A minibinder for a Paenibacillus helix-turn-helix transcriptional regulator

The target, a helix-turn-helix transcriptional regulator from Paenibacillus: MNNNDDKGYTGVRIKEARELKRLAQEQVAVLVDTSVRHYQRIEAGQDIPNVILALEICRVLEIDPRDVEEWQDSSKRPRRRRSLE

The starting binder, a helical design of 87 residues: SLEEEEREFEAAESPEEMFRIVWRVFSRYGGGDSELLRILRRMREELREGGLDEEIARELLRALFRRLMRRIRRARGEEEEEEEEEQ

A model of the two together, with the target as the first chain:
Amino acid sequence: MNNNDDKGYTGVRIKEARELKRLAQEQVAVLVDTSVRHYQRIEAGQDIPNVILALEICRVLEIDPRDVEEWQDSSKRPRRRRSLE
Amino acid sequence: SLEEEEREFEAAESPEEMFRIVWRVFSRYGGGDSELLRILRRMREELREGGLDEEIARELLRALFRRLMRRIRRARGEEEEEEEEEQ
Repeated sequence: MNNNDDKGYTGVRIKEARELKRLAQEQVAVLVDTSVRHYQRIEAGQDIPNVILALEICRVLEIDPRDVEEWQDSSKRPRRRRSLE
Repeated sequence: SLEEEEREFEAAESPEEMFRIVWRVFSRYGGGDSELLRILRRMREELREGGLDEEIARELLRALFRRLMRRIRRARGEEEEEEEEEQ
């Protein structure tokens, strides 16, 4: 069931966006001018890129930075399931 | 010279010609970088098979050339990093 658009909370994962464009991690790292190791950590969610690098990654992969699951702060969407009782 | 290579690269219009210039500069000035060599070999194969979108190929080649030139300039003059043309 892949998200169609609109309402599904479908975040975008960087790895999936890259694979849809058939780009290797090394090619994206070159396009955004960072090291392959740094890009790999960003793609794995282990590092958060600065704003400029984040925007370049999203430009190359043609994704919206607000939808990138690896950079979402849970406070951004009000999906609070915590019952404070 | 590197300046002549830069002018020739800016004038190139096809990804194949752009790749030839990048490869030539790498071969003459950039040896020893095995990661870049692997990227260039992959790109050569993709260009021969025609599976890479042309606009993406051009953007990759521009980025590869910029990265290569920056590495060469750092290896030659460790403190002279200049982008004078823009100012």

All structures and outcomes here were computed rather than measured, with each effect resting on how a structure prediction rated the interface.

The site on the target combined the nonpolar side chains of L23, V30 and L31 with polar Q27 and charged E26, D33 and R59. The starting binder met it with two helices. From helix 3, I39 lay against target E26, and E46 hydrogen-bonded to target Q27. From helix 4, I56, L60, A63 and L64 covered the nonpolar residues, while E59 and R70 formed salt bridges with target R59 and D33, respectively. Each round mutated the best design so far, called the reference, and was judged against it.

1. The first round concerned I39R/L60G/R67I: predicted binding worsened. In the reference, binder I39 rested on target E26, L60 covered target Q27 and L31, and R67 only grazed the site. The variant could not be placed reliably, so its contacts were unknown. Glycine removes a side chain and tends to destabilize helices, making L60G a plausible but unisolated cause. The starting design remained the reference.

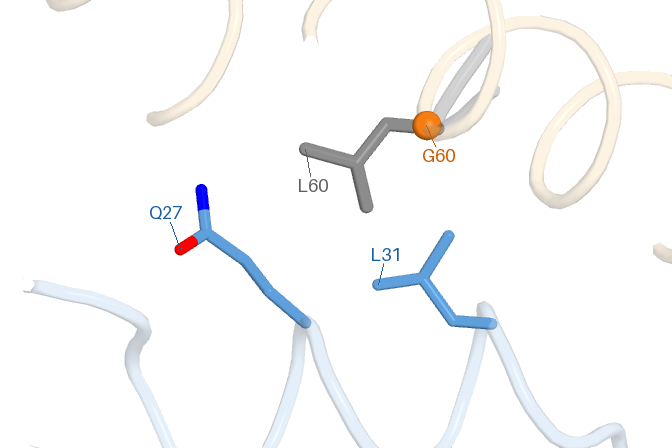
L60G near target Q27 and L31, with the variant laid onto the earlier pose, the old side chain gray, the new residue orange and target residues blue. Throughout, dashed lines are the polar contacts of just the one model drawn; only those that persist from model to model count as bonds in the text.

2. For E46G/E59Y/R67I, the finding was that modelled binding deteriorated. Two mutations removed carboxylates with defined partners: binder E46 had bonded to target Q27, and E59 had paired with target R59. No dependable arrangement of the complex emerged, so blaming those losses was only an inference. The mutations were dropped.

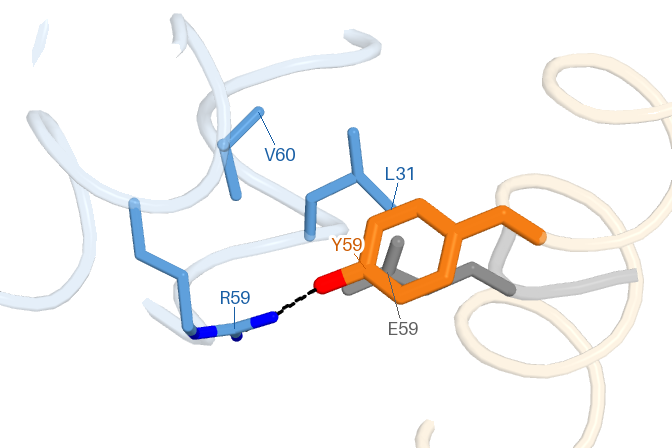
E59Y beside target L31, R59 and V60.

3. In silico, I39L/L64I raised affinity for the target greatly. Where binder I39 had reached only target E26, L39 lay across E26, Q27 and V30. Binder I64 kept the contact that leucine had made with target V30, and binder R42 newly settled against target Q27. Leucine branches farther from the backbone than isoleucine, which may have let position 39 cover more surface, although the two mutations were not separated. The variant became the reference.

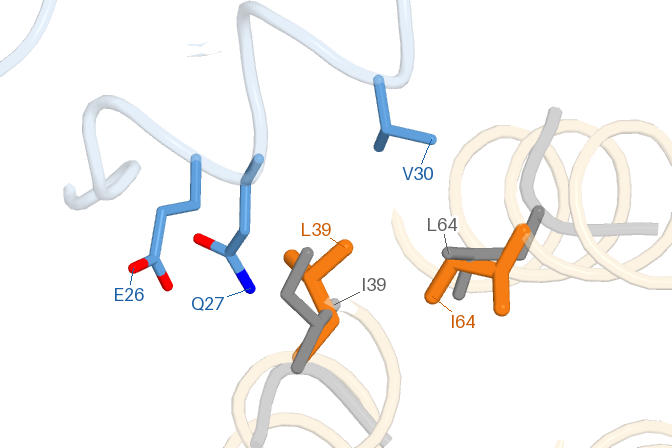
I39L and L64I with target E26, Q27 and V30.

4. Predicted binding after S34Q/R48E/L60I remained comparable. Binder positions 34 and 48 had no lasting contact with the target before or after, and I60 covered target Q27 and L31 as L60 had. Either aliphatic isomer apparently suited this spot. The reference was unchanged.

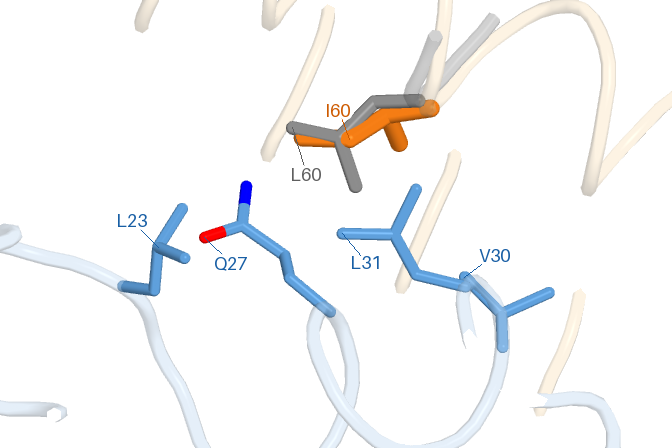
L60I among target L23, Q27, V30 and L31.

5. This round concerned L39N/A63V/R70K: computed binding worsened sharply. Binder L39 had spanned target E26, Q27 and V30, A63 had sat against target V30 and L31, and R70 had paired with target D33. The variant had no trustworthy bound structure. Polar asparagine may have replaced leucine poorly, valine may have crowded the alanine's space, or lysine may have paired less well than arginine. None was kept.

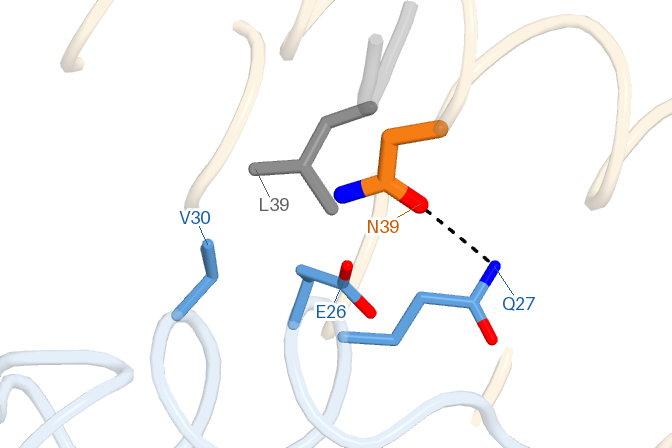
L39N with target E26, Q27 and V30.

6. The result for M43Q/E59V/A63V was a large deterioration in predicted binding. Binder M43 had merely brushed target Q27, but E59 had made a salt bridge with target R59 that valine cannot form. Again the binder's placement was uncertain. A63V had now featured in two large losses, consistent with a need for a small side chain facing target V30 and L31, though other contact residues changed both times. The reference stood.

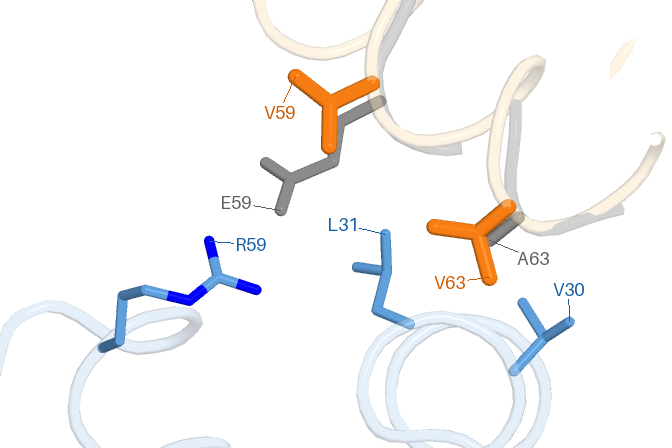
A63V and E59V near target V30, L31 and R59, with the variant laid onto the earlier pose.

7. G32E/E54D/I64L was expected to lower affinity for the target. Binder positions 32 and 54 made no steady contact in either form, and residue 64 lay on target V30 as either isomer, so the contacts did not explain the loss. Isoleucine may have fitted better, or the binder's loop may have needed glycine's flexibility. The variant was set aside.

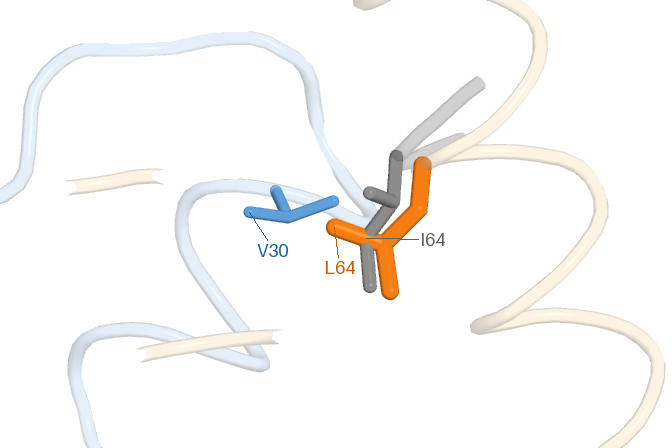
I64L beside target V30.

8. Modelled binding after E59D/R67N deteriorated greatly. Binder E59 had leaned on target L31 and paired with target R59; D59, one methylene shorter, only skimmed L31. In this reference, binder R67 lay on target V30, formed a salt bridge with target D33 and hydrogen-bonded to the backbone of target T34, whereas N67 scarcely reached D33. Both shorter side chains thus gave up a salt bridge, suggesting that reach mattered as well as charge. Both were discarded.

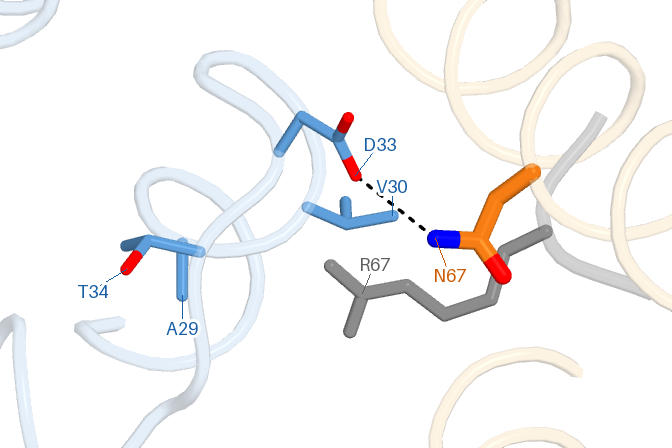
R67N with target A29, V30, D33 and T34.

9. Next came D53S/I56M/L60I: predicted binding improved. Binder I56 had made only glancing contact with target L23 in the reference, while the longer, flexible M56 packed against it. Binder position 53 did not engage the target, and I60 preserved the contacts with target Q27 and L31. Since L60I had been part of a neutral change in round 4, methionine was the likeliest contributor, though it was never tested alone. All three were carried forward.

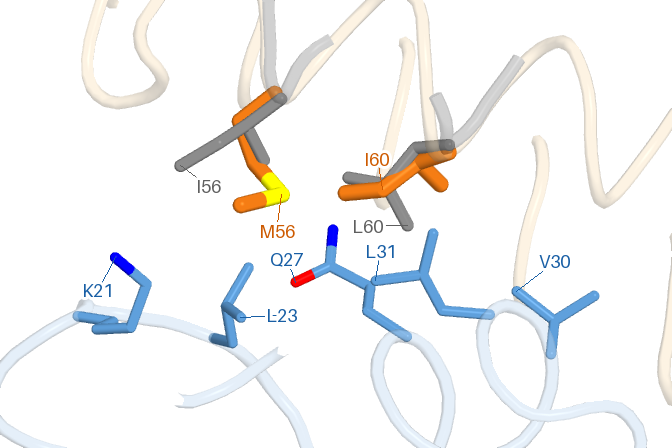
L60I and I56M with target K21, L23, Q27, V30 and L31.

10. For Y29D/E35L/E81S, the finding was improved binding in the model. Binder E35 had touched target V36; L35 lay against both V36 and E26. Leucine may have added nonpolar contact while removing a negative charge near target E26, but the other two mutations, although outside the interface, could have contributed. Elsewhere, binder R42 exchanged a salt bridge with target E26 for a hydrogen bond to Q27, and binder I64 lost its packing against target V30. This variant became the reference.

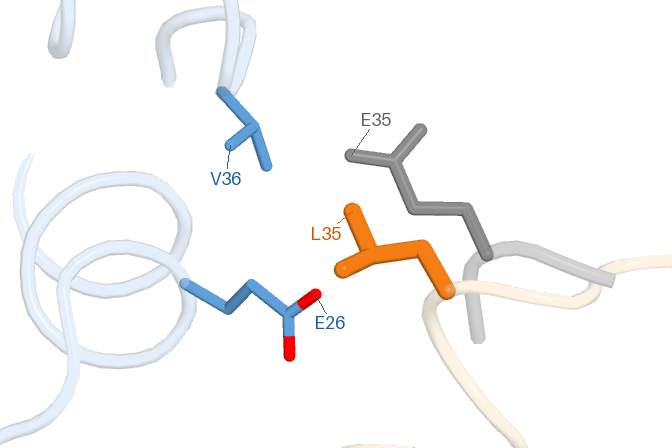
E35L with target E26 and V36.

11. In silico, E3D/E46Q left affinity essentially unaltered. Binder Q46 retained the hydrogen bond to target Q27 and added one to the backbone of target R22, without evident benefit. Binder position 3 lay outside the interface. The bond to Q27 apparently did not require a charged partner. The reference was retained.

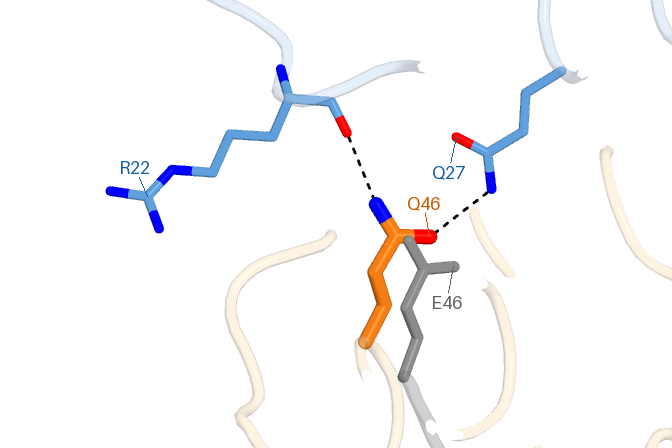
E46Q with target R22 and Q27.

12. Predicted binding after L39I/E46P/E59Q deteriorated severely. Binder I39 kept target E26 and V30 but lost Q27. P46, a residue that also disrupts helices, no longer bonded to target Q27, and binder R42 lost its hold on that glutamine too. Neutral Q59 only brushed target L31 and R59. The loss probably reflected some combination of releasing Q27 and breaking the salt bridge. The variant was not adopted.

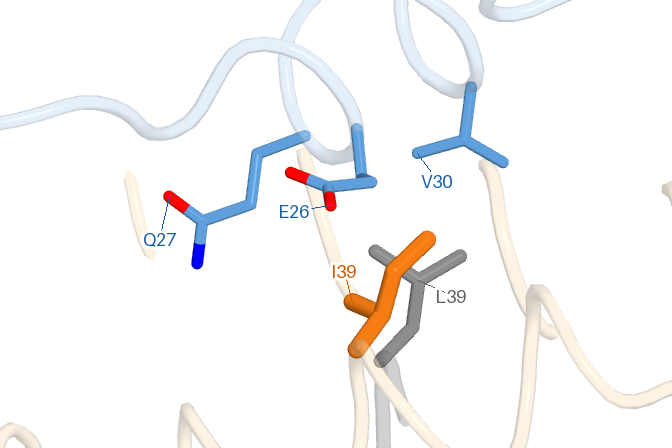
L39I with target E26, Q27 and V30.

13. This round concerned R38M/R42K/E46D: computed binding became much worse. Binder M38 still touched target E26 but could not reproduce the salt bridge of R38. Binder R42 had lain on target A24 and Q27 and hydrogen-bonded to the latter; K42 kept only the packing on Q27. Binder D46 preserved its bond to Q27. The contacts therefore pointed toward the two arginines, which stayed in the reference along with E46.

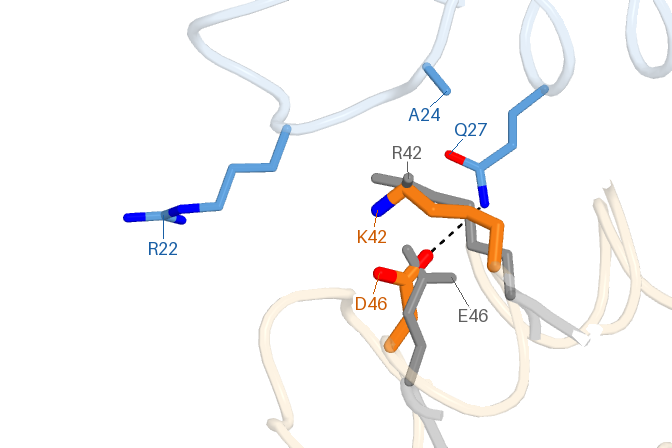
R42K and E46D with target R22, A24 and Q27.

14. The result for G51T/E86P was that predicted binding held steady. Binder position 51, in a loop, and position 86, at the end of helix 5, had no persistent target contact before or after, which probably explained their tolerance. Neither mutation was kept.

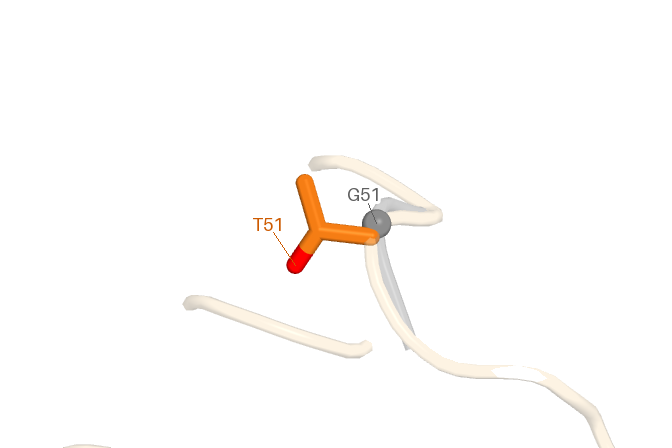
G51T, with no target residue near enough to be drawn.

15. R24E/E46Q/E79P was not expected to alter affinity appreciably. Binder Q46 again bonded to target Q27 and the backbone of target R22, while binder R42 lost its hydrogen bond to Q27. Binder positions 24 and 79 did not engage the target. As in round 11, glutamine seemed an adequate substitute at position 46, and the reference stayed.

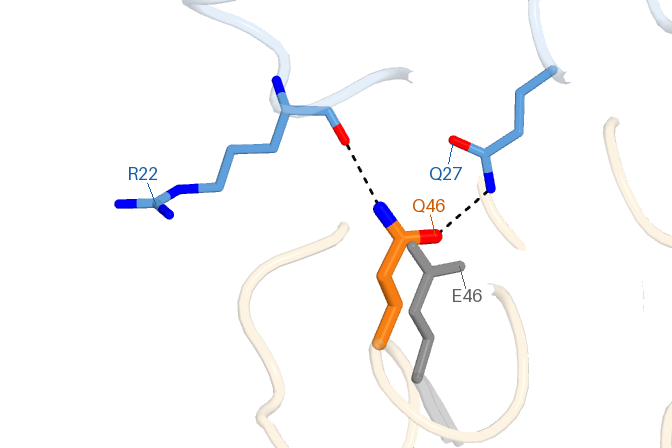
E46Q beside target R22 and Q27.

16. Modelled binding after D33N/E45R/R58A remained comparable. None of these binder positions held a steady target contact in either form. Binder I64 and R67 regained contact with target V30, and R67 paired with target D33, yet these additions brought no clear gain, for reasons the contacts did not reveal. The reference was kept.

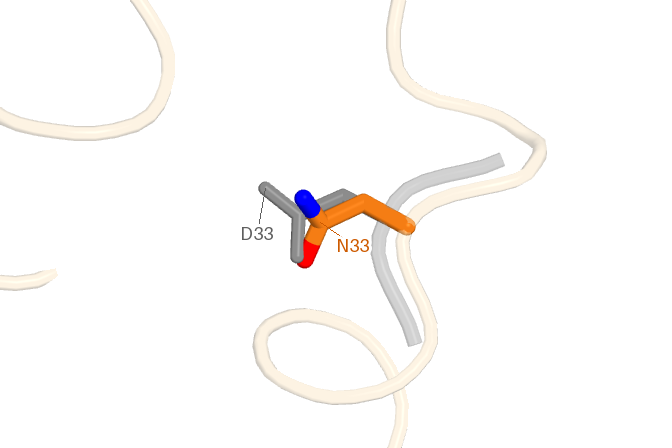
Binder mutation D33N, with no target residue near enough to be drawn.

The best design was that of round 10, carrying Y29D/E35L/I39L/D53S/I56M/L60I/L64I/E81S. Its interface was modelled with confidence, and it was predicted to bind far better than the starting binder.

Its sequence: SLEEEEREFEAAESPEEMFRIVWRVFSRDGGGDSLLLRLLRRMREELREGGLSEEMAREILRAIFRRLMRRIRRARGEEESEEEEEQ

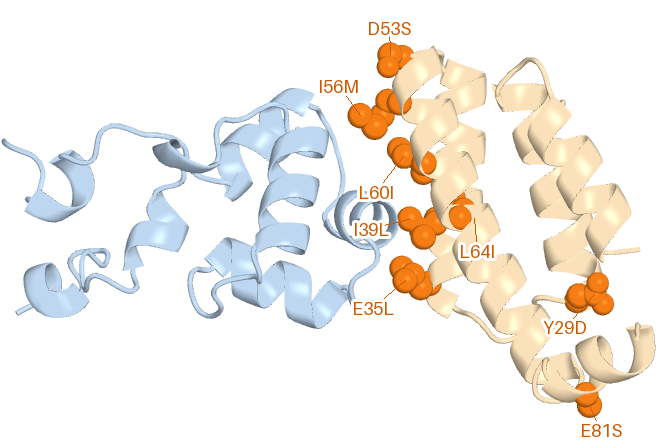
The whole final complex, with the target pale blue, the binder pale orange and side chains that differ from the start as orange spheres.

For this target, the predictions favored a nonpolar face on binder helices 3 and 4, bordered by long polar side chains. The nonpolar part comprised L35 against target E26 and V36, L39 across target E26, Q27 and V30, M56 on target L23, isoleucine or leucine at 60 over target Q27 and L31, and small A63 against target V30 and L31. Isoleucine at 64 accompanied the better designs, though its contact came and went. Target Q27 was held by binder R42 and by glutamate or glutamine at 46, while binder R38, E59 and R70 complemented the charges of target E26, R59 and D33, respectively.

Because mutations came in groups, the individual cautions remained inferences. The predictions argued against shortening or neutralizing binder E59, replacing L39 or the arginines at 38, 42, 67 and 70, enlarging A63, and placing glycine or proline at contact positions in the two binding helices.